Interviewer: The target is tyrosine-protein kinase TXK-like, from Euteleostomi, possibly a single domain of it: MTRYVLDNQYTSSMGSRFPVKWSPPEVLHFNKFSNKSDVWSFGMLMWEVFSEGKTPFENRSNLEVVEEVTQGGRLYRPHRASAHIYNIMYRCWHERPHGRPSFSELLQIIRLITEEETDT

The starting nanobody, numbered sequentially like the target, is: QVQLVESGGGLVQAGGSLRLSCAASGFTFSNRIIYWYRQAPGKEREWVAAINGSKGLSRYADSVKGRFTISRDNAKNTVYLQMNSLKPEDTAVYYCNVFRSTEQPPGGPYWGQGTQVTVSA

This is the structural model for those sequences.
């Protein structure tokens, strides 16, 4: 009961068009934006690209997404993503901001994966 | 099962060198990207270096560029991390890892015990 009340208050304070499905827990619950919250949203973008444009959490309401993400739920690997690609997007979704890769790290690892997985 | 075993850690003075080894079994080594991570007390695990399988290309975290070198020996299923010009801030447990496509619910890494590196002033 109290958890739902807190989540409703937090969600309603963020407005009706807020991109809940692309937002990390610290943004959803505390409105704490940072480079690391941007990294989370980048991981969601990667998921969309490798899902060929599908909407994240398509069959979930915003409240259901907040609950699922808060409990540690994450998107499954898209069909087009290799294990290496899925791992790096998954690391973007670390619960704690400082556990997420930097953009510099993302660039370097993605380039290395691309070099491995691209036809010559 | 996939196994990655780290070794070669120890106590060394600042400015010194160590060479870590990561022995792999249970998977096709030659076409896999192998990663080194480290975790200092009270900190999150952080990426250090990675090397790809087909071309031996490598990438490094900014904090270790020019000091650390990753290499692989596919005949021995082993990856090495040569650590030179070590600093006290390099003190951590070092882990190697590989990611597999069959793992669920994330295709997440398997983490072993790691190898301790301690750099004294």

Designer: All structures and outcomes here are computed predictions, untested by experiment.

Interviewer: What happens with Leu57Tyr, Arg59Tyr and Phe99Gly in the binder?

Designer: In CDR2, Leu57 touches the target's Glu115, while Arg59 forms a salt bridge with it and lies against Gln108 and Leu112. CDR3's Phe99 rests on target Asn87. The variant is a far poorer predicted binder, with no reliable placement. Losing the charge pair or the ring could be responsible.

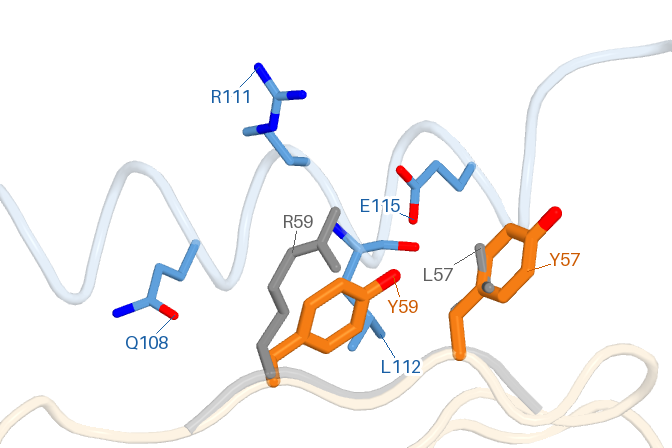
Arg59Tyr and Leu57Tyr overlaid on the earlier pose near Gln108, Arg111, Leu112 and Glu115, with old side chains gray, new ones orange and target residues blue. Only one of the repeated predictions is pictured each time, with dashes for its possible hydrogen bonds; the discussion ignores those that don't recur across predictions.

Interviewer: And Ile33Met, Gln104Val and Gly107Arg?

Designer: CDR1's Ile33 sits against target His84, Leu112 and Ile113. In CDR3, Gln104 grazes target Tyr76, and Gly107 grazes Asn87. The modelled interface deteriorates sharply, leaving the pose uncertain. That largely hydrophobic patch may prefer branched isoleucine, but no substitution is isolated.

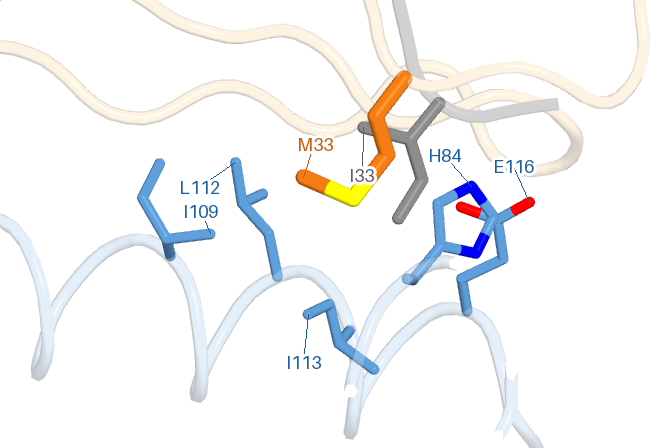
Ile33Met beside target His84, Ile109, Leu112, Ile113 and Glu116.

Interviewer: What about Ser101Ile alone?

Designer: Ser101, in CDR3, only brushes target Ala83. The substitution is predicted to boost binding, and this variant becomes the current lead. Isoleucine settles against the target's Ala83, His84 and Asn87, probably covering surface that serine is too small to reach.

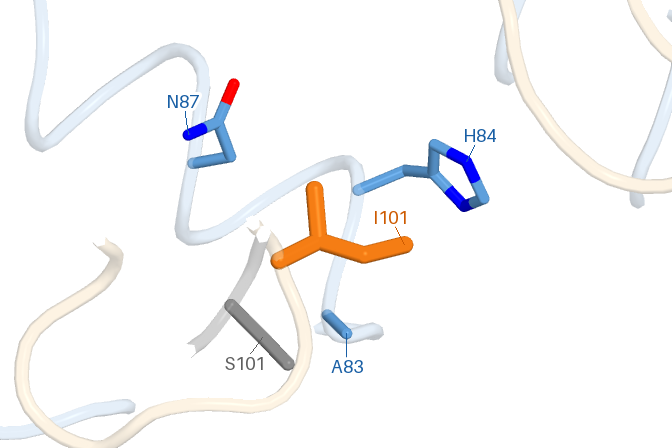
Ser101Ile with target Ala83, His84 and Asn87, the old binder overlaid on the new pose.

Interviewer: How do Tyr35Met, Leu57Pro and Ile101Met fare on that background?

Designer: CDR1's Tyr35 leans on target Ile109, Leu57 on Glu115, and Ile101 has the contacts just described. Together these substitutions are expected to hurt badly, and no dependable pose emerges. Proline could distort CDR2, while flexible methionines may fit less snugly than the residues they replace.

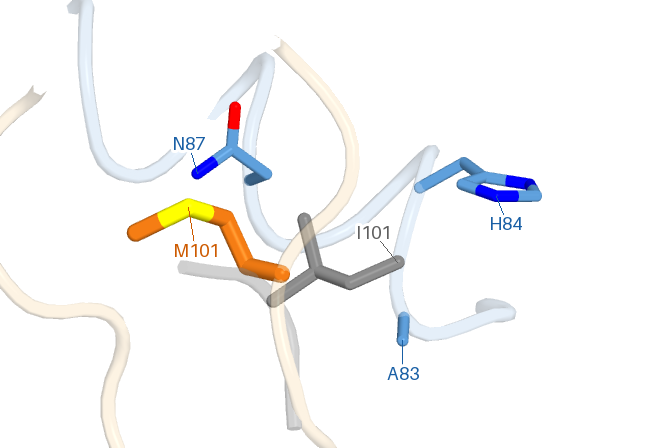
Ile101Met near target Ala83, His84 and Asn87.

Interviewer: What does Pro105Ser do?

Designer: Pro105, in CDR3, lies against target Tyr90. The result is a poorer predicted binder. Serine only skims the target's Tyr86 and Tyr90, so it seems to give up proline's contact with the aromatic ring without supplying a replacement.

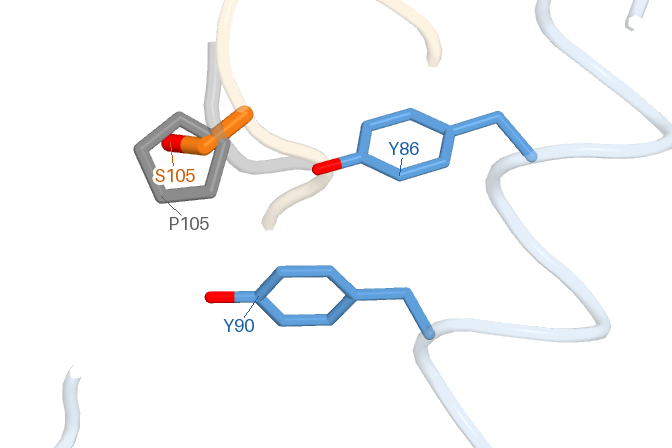
Pro105Ser beside target Tyr86 and Tyr90.

Interviewer: And Asn52Leu with Ser58Asp?

Designer: Both are in CDR2. Asn52 hydrogen-bonds to target Glu116 and the backbone of Leu112, which Ser58 grazes. The modelled interface improves, making this the current lead. Leu52 nestles among target His84, Leu112, Ile113 and Glu116, while Asp58 remains peripheral. The binder's Tyr35 gains a hydrogen bond to target Arg91, though its Ser54 loses those to Glu116. Hydrophobic burial plausibly outweighs the lost bonds, but the substitutions arrive together.

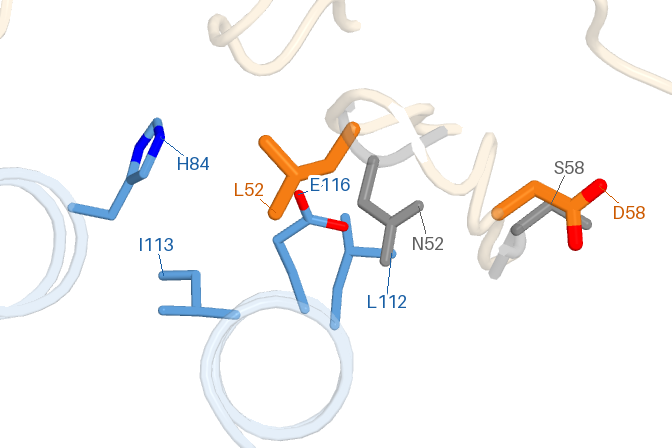
Asn52Leu and Ser58Asp with target His84, Leu112, Ile113 and Glu116.

Interviewer: What comes of Ala50Gln and Leu57Pro?

Designer: Ala50, in CDR2, has slight contact with target Ile109 and Leu112, and Leu57 now rests on Glu115 and Glu116. The pair is predicted to diminish binding greatly, with no trustworthy pose. Glutamine may crowd a hydrophobic spot, and proline again might bend the backbone unfavorably.

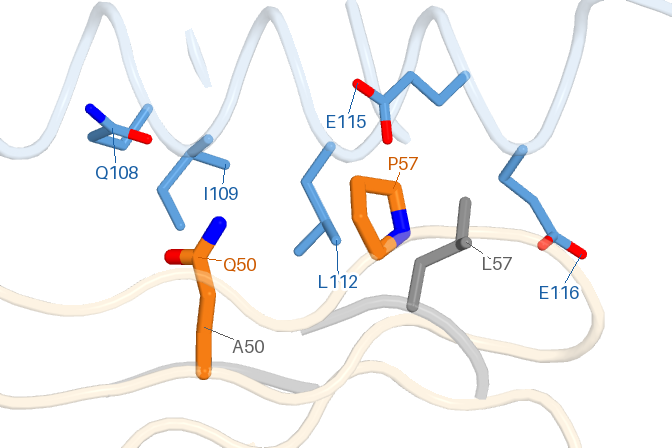
Leu57Pro and Ala50Gln overlaid on the earlier pose near target Gln108, Ile109, Leu112, Glu115 and Glu116.

Interviewer: How about Leu57Lys and Arg100Ile?

Designer: Leu57 lies on those same glutamates, and CDR3's Arg100 has no lasting target contact. Predicted binding is about unchanged, so the current lead stays. Lys57 keeps leucine's contacts and adds a salt bridge to target Asp119, while Ile100 stays clear of the target. An exposed charge pair may be worth little, or be offset by contacts lost elsewhere, such as binder Ile33's with target His84.

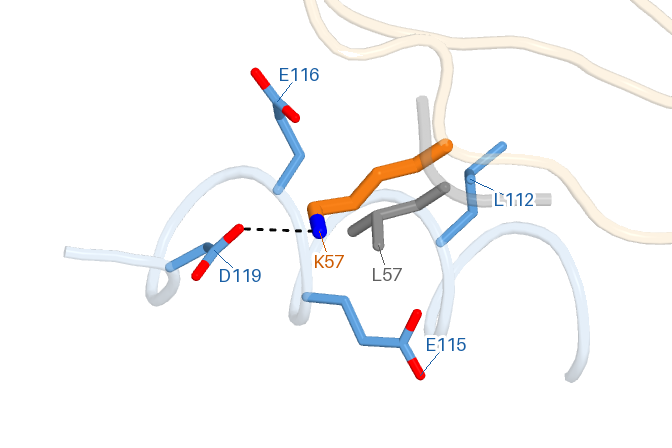
Leu57Lys with target Leu112, Glu115, Glu116 and Asp119.

Interviewer: And Ile51Thr, Gly53Asn and Ser54Ile?

Designer: These CDR2 residues make only glancing contact, Ile51 with target Leu112 and the others with Glu116. This is a much poorer predicted binder, without a settled pose. The contacts don't explain it, though the loop's shape may depend on glycine's flexibility or isoleucine's support.

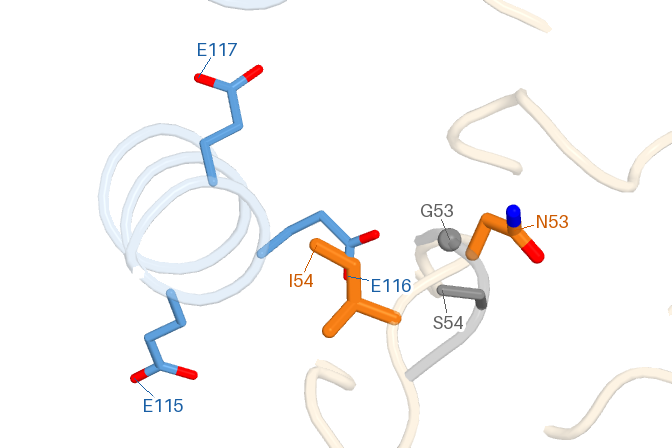
Ser54Ile and Gly53Asn overlaid on the earlier pose near target Glu115, Glu116 and Glu117.

Interviewer: What about Asp58Ser, Pro105Asn and Pro106Arg?

Designer: Asp58 grazes target Leu112. In CDR3, Pro105 rests on target Tyr90, and Pro106 on Tyr86 and Tyr90. The combination is expected to help and becomes the current lead. Asn105 hydrogen-bonds to the target's Tyr86 and Arg74 backbone, and through its own backbone to Tyr90. Arg106 bonds to the backbone of target Gln71 and touches Gly72, while the restored Ser58 stays marginal. Unlike the earlier serine at 105, these residues build a polar network, which probably repays the loss of the prolines, though their separate shares are unknown.

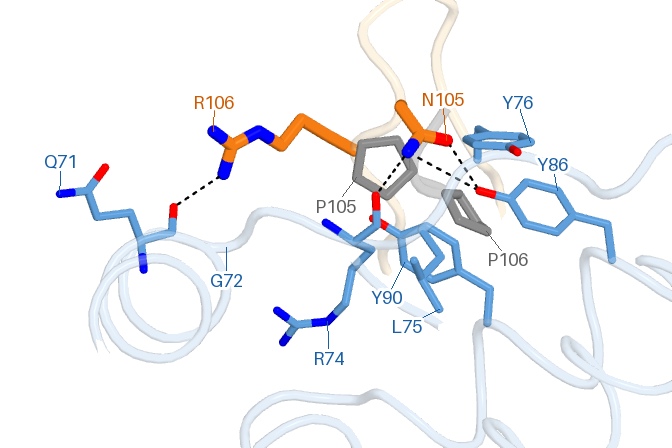
Pro106Arg and Pro105Asn near target Gln71, Gly72, Arg74, Tyr86 and Tyr90, the old binder overlaid on the new pose.

Interviewer: What follows from Arg59Asp and Gly107Thr?

Designer: Arg59 hydrogen-bonds to target Gln108 and pairs with Glu115, despite the like charge of Arg111 nearby. Gly107's backbone now bonds to target Tyr90. The modelled interface deteriorates severely, and the binder's position becomes unclear. Aspartate would turn attraction to Glu115 into repulsion, and branched threonine might strain CDR3.

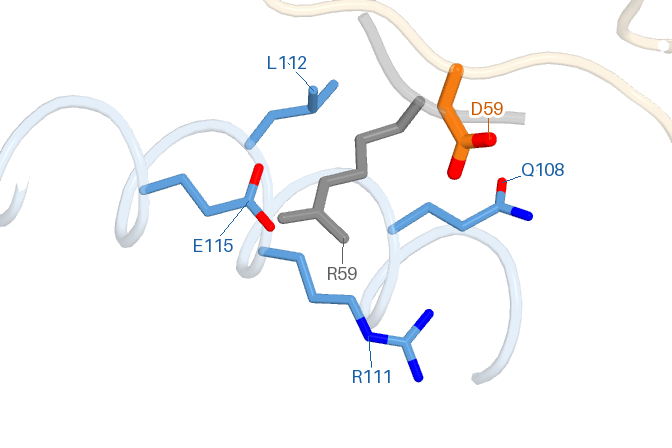
Arg59Asp among target Gln108, Arg111, Leu112 and Glu115.

Interviewer: And Leu52Tyr with Arg59Leu?

Designer: Leu52 occupies the patch around target Leu112 and Ile113, and Arg59 holds Gln108 and Glu115. These substitutions are predicted to diminish binding steeply, with no credible pose. Tyrosine may be too bulky, and leucine cannot form arginine's polar bonds. Every replacement of Arg59 accompanies a large drop, although always alongside other substitutions.

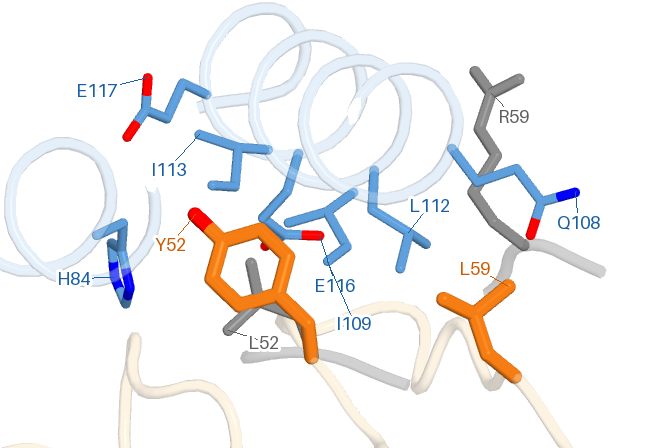
Leu52Tyr and Arg59Leu near target His84, Gln108, Leu112, Ile113 and Glu116.

Interviewer: How do Tyr35Arg, Lys55Tyr and Phe99Leu turn out?

Designer: Tyr35 bonds to target Arg91 and touches Ile109. CDR2's Lys55 bonds to the backbone of target Glu115 and Glu116 and forms a salt bridge with Asp119. Phe99 spans target Asn87, Tyr90 and Arg91. The variant is a far poorer predicted binder and cannot be placed reliably. Arg35 would face the positive Arg91, Tyr55 would forfeit a charge pair, and Leu99 offers less surface. Any of these could contribute.

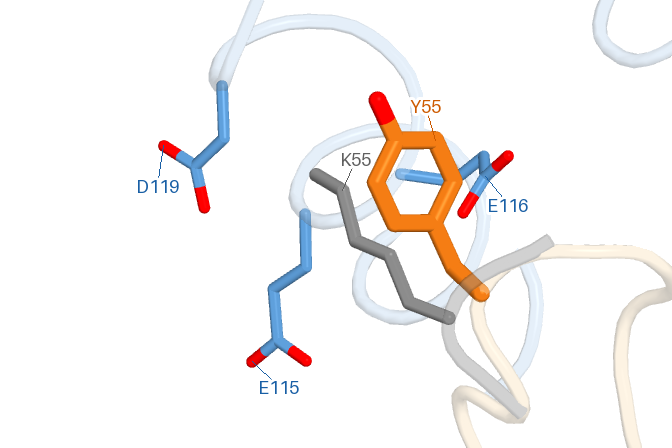
Lys55Tyr overlaid on the earlier pose near target Glu115, Glu116 and Asp119.

Interviewer: What about Tyr35Phe, Gly107Arg and Pro109Leu?

Designer: Tyr35 contacts target Arg91 and Ile109, Gly107 bonds to Tyr90, and CDR3's Pro109 touches His94. The modelled interface holds roughly level, and the current lead is kept. Phe35 loses the hydrogen bond but retains the packing, suggesting the ring matters more than the hydroxyl. Arg107 adds bonds to target Tyr86 and the backbone of Arg74 and Leu75, while Leu109 shifts to Tyr90 and Arg91. Gains and losses may cancel. Arginine at 107 looks tolerable here, so it need not explain the earlier drop with Ile33Met and Gln104Val.

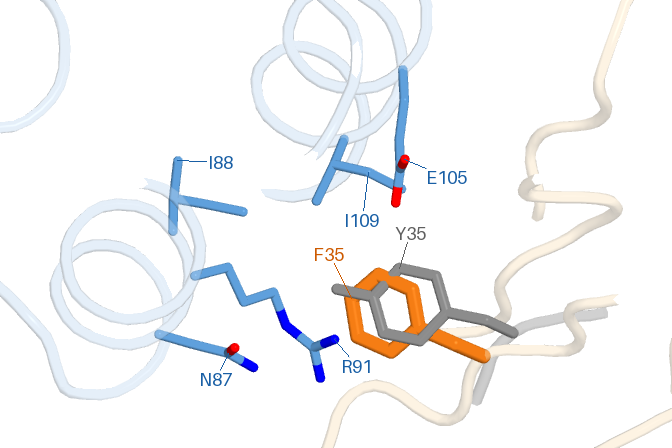
Tyr35Phe with target Asn87, Ile88, Arg91, Glu105 and Ile109.

Interviewer: And Gly53Val, Lys55Arg and Phe99Asn?

Designer: Gly53 brushes target Glu116, Lys55 grips the backbone there and pairs with Asp119, and Phe99 covers Asn87, Tyr90 and Arg91. The combination is expected to hurt substantially. Val53 makes no stable contact, and Arg55 keeps the salt bridge but loses the backbone bonds. Asn99 hydrogen-bonds to target Asn87 and Arg91 but leaves Tyr90. The new bonds apparently cannot make up for lost packing, lost anchoring or an altered CDR2 loop.

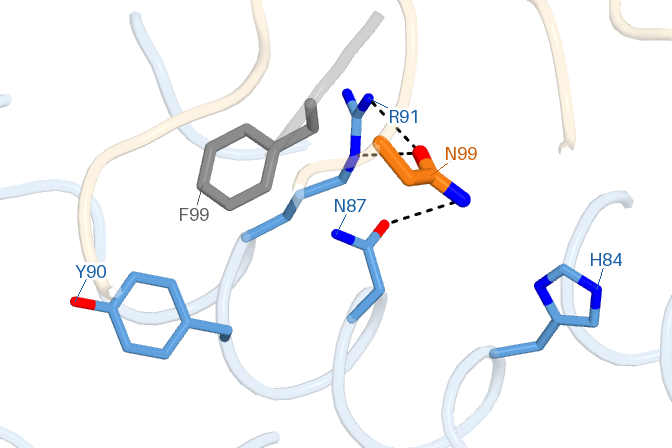
Phe99Asn beside target His84, Asn87, Tyr90 and Arg91.

Interviewer: Which design comes out best overall?

Designer: The one carrying Asn52Leu, Ser101Ile, Pro105Asn and Pro106Arg, with Ser58 restored. It is a far better predicted binder than the start, with a confidently modelled interface: QVQLVESGGGLVQAGGSLRLSCAASGFTFSNRIIYWYRQAPGKEREWVAAILGSKGLSRYADSVKGRFTISRDNAKNTVYLQMNSLKPEDTAVYYCNVFRITEQNRGGPYWGQGTQVTVSA

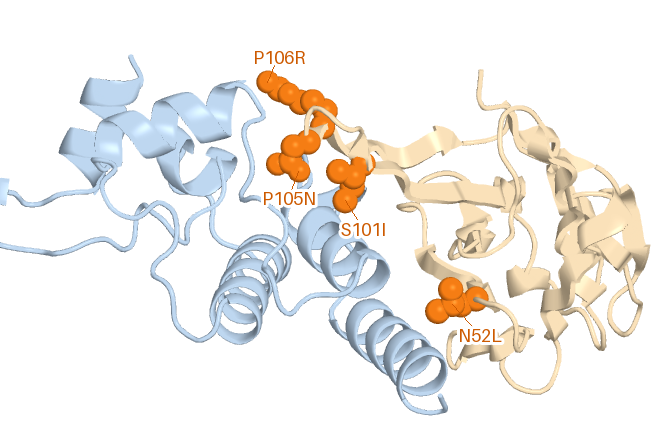
The final complex, with the target pale blue, the binder pale orange and side chains that differ from the start as orange spheres.

Interviewer: What does this target want from a binder?

Designer: The predictions favor hydrophobic packing against its helices, bordered by well-placed polar groups. The binder's Ile33 and Leu52 cover the patch around target Ile113. An aromatic ring at binder position 35 and framework Trp47 meet target Ile109, while framework Tyr37 bonds to Arg91 and Glu105. In CDR3, Phe99 and Ile101 supply bulk around target Tyr90, the isoleucine having moved from its initial site to Tyr86 and Tyr90.

At the edges, the predictions favor binder Lys55 and Arg59 facing the target's acidic Asp119 and Glu115, and hydrogen bonding from Asn105 and Arg106 to the target loop spanning Gln71 to Arg74. Binder position 57 appears to accept leucine or lysine.

They argue against serine at 105 on its own. More tentatively, since these substitutions come in groups, they disfavor replacing Arg59, Lys55, Phe99 or Gly53, removing the ring at 35, and putting proline at 57. Extra bonds alone do not guarantee better predicted binding.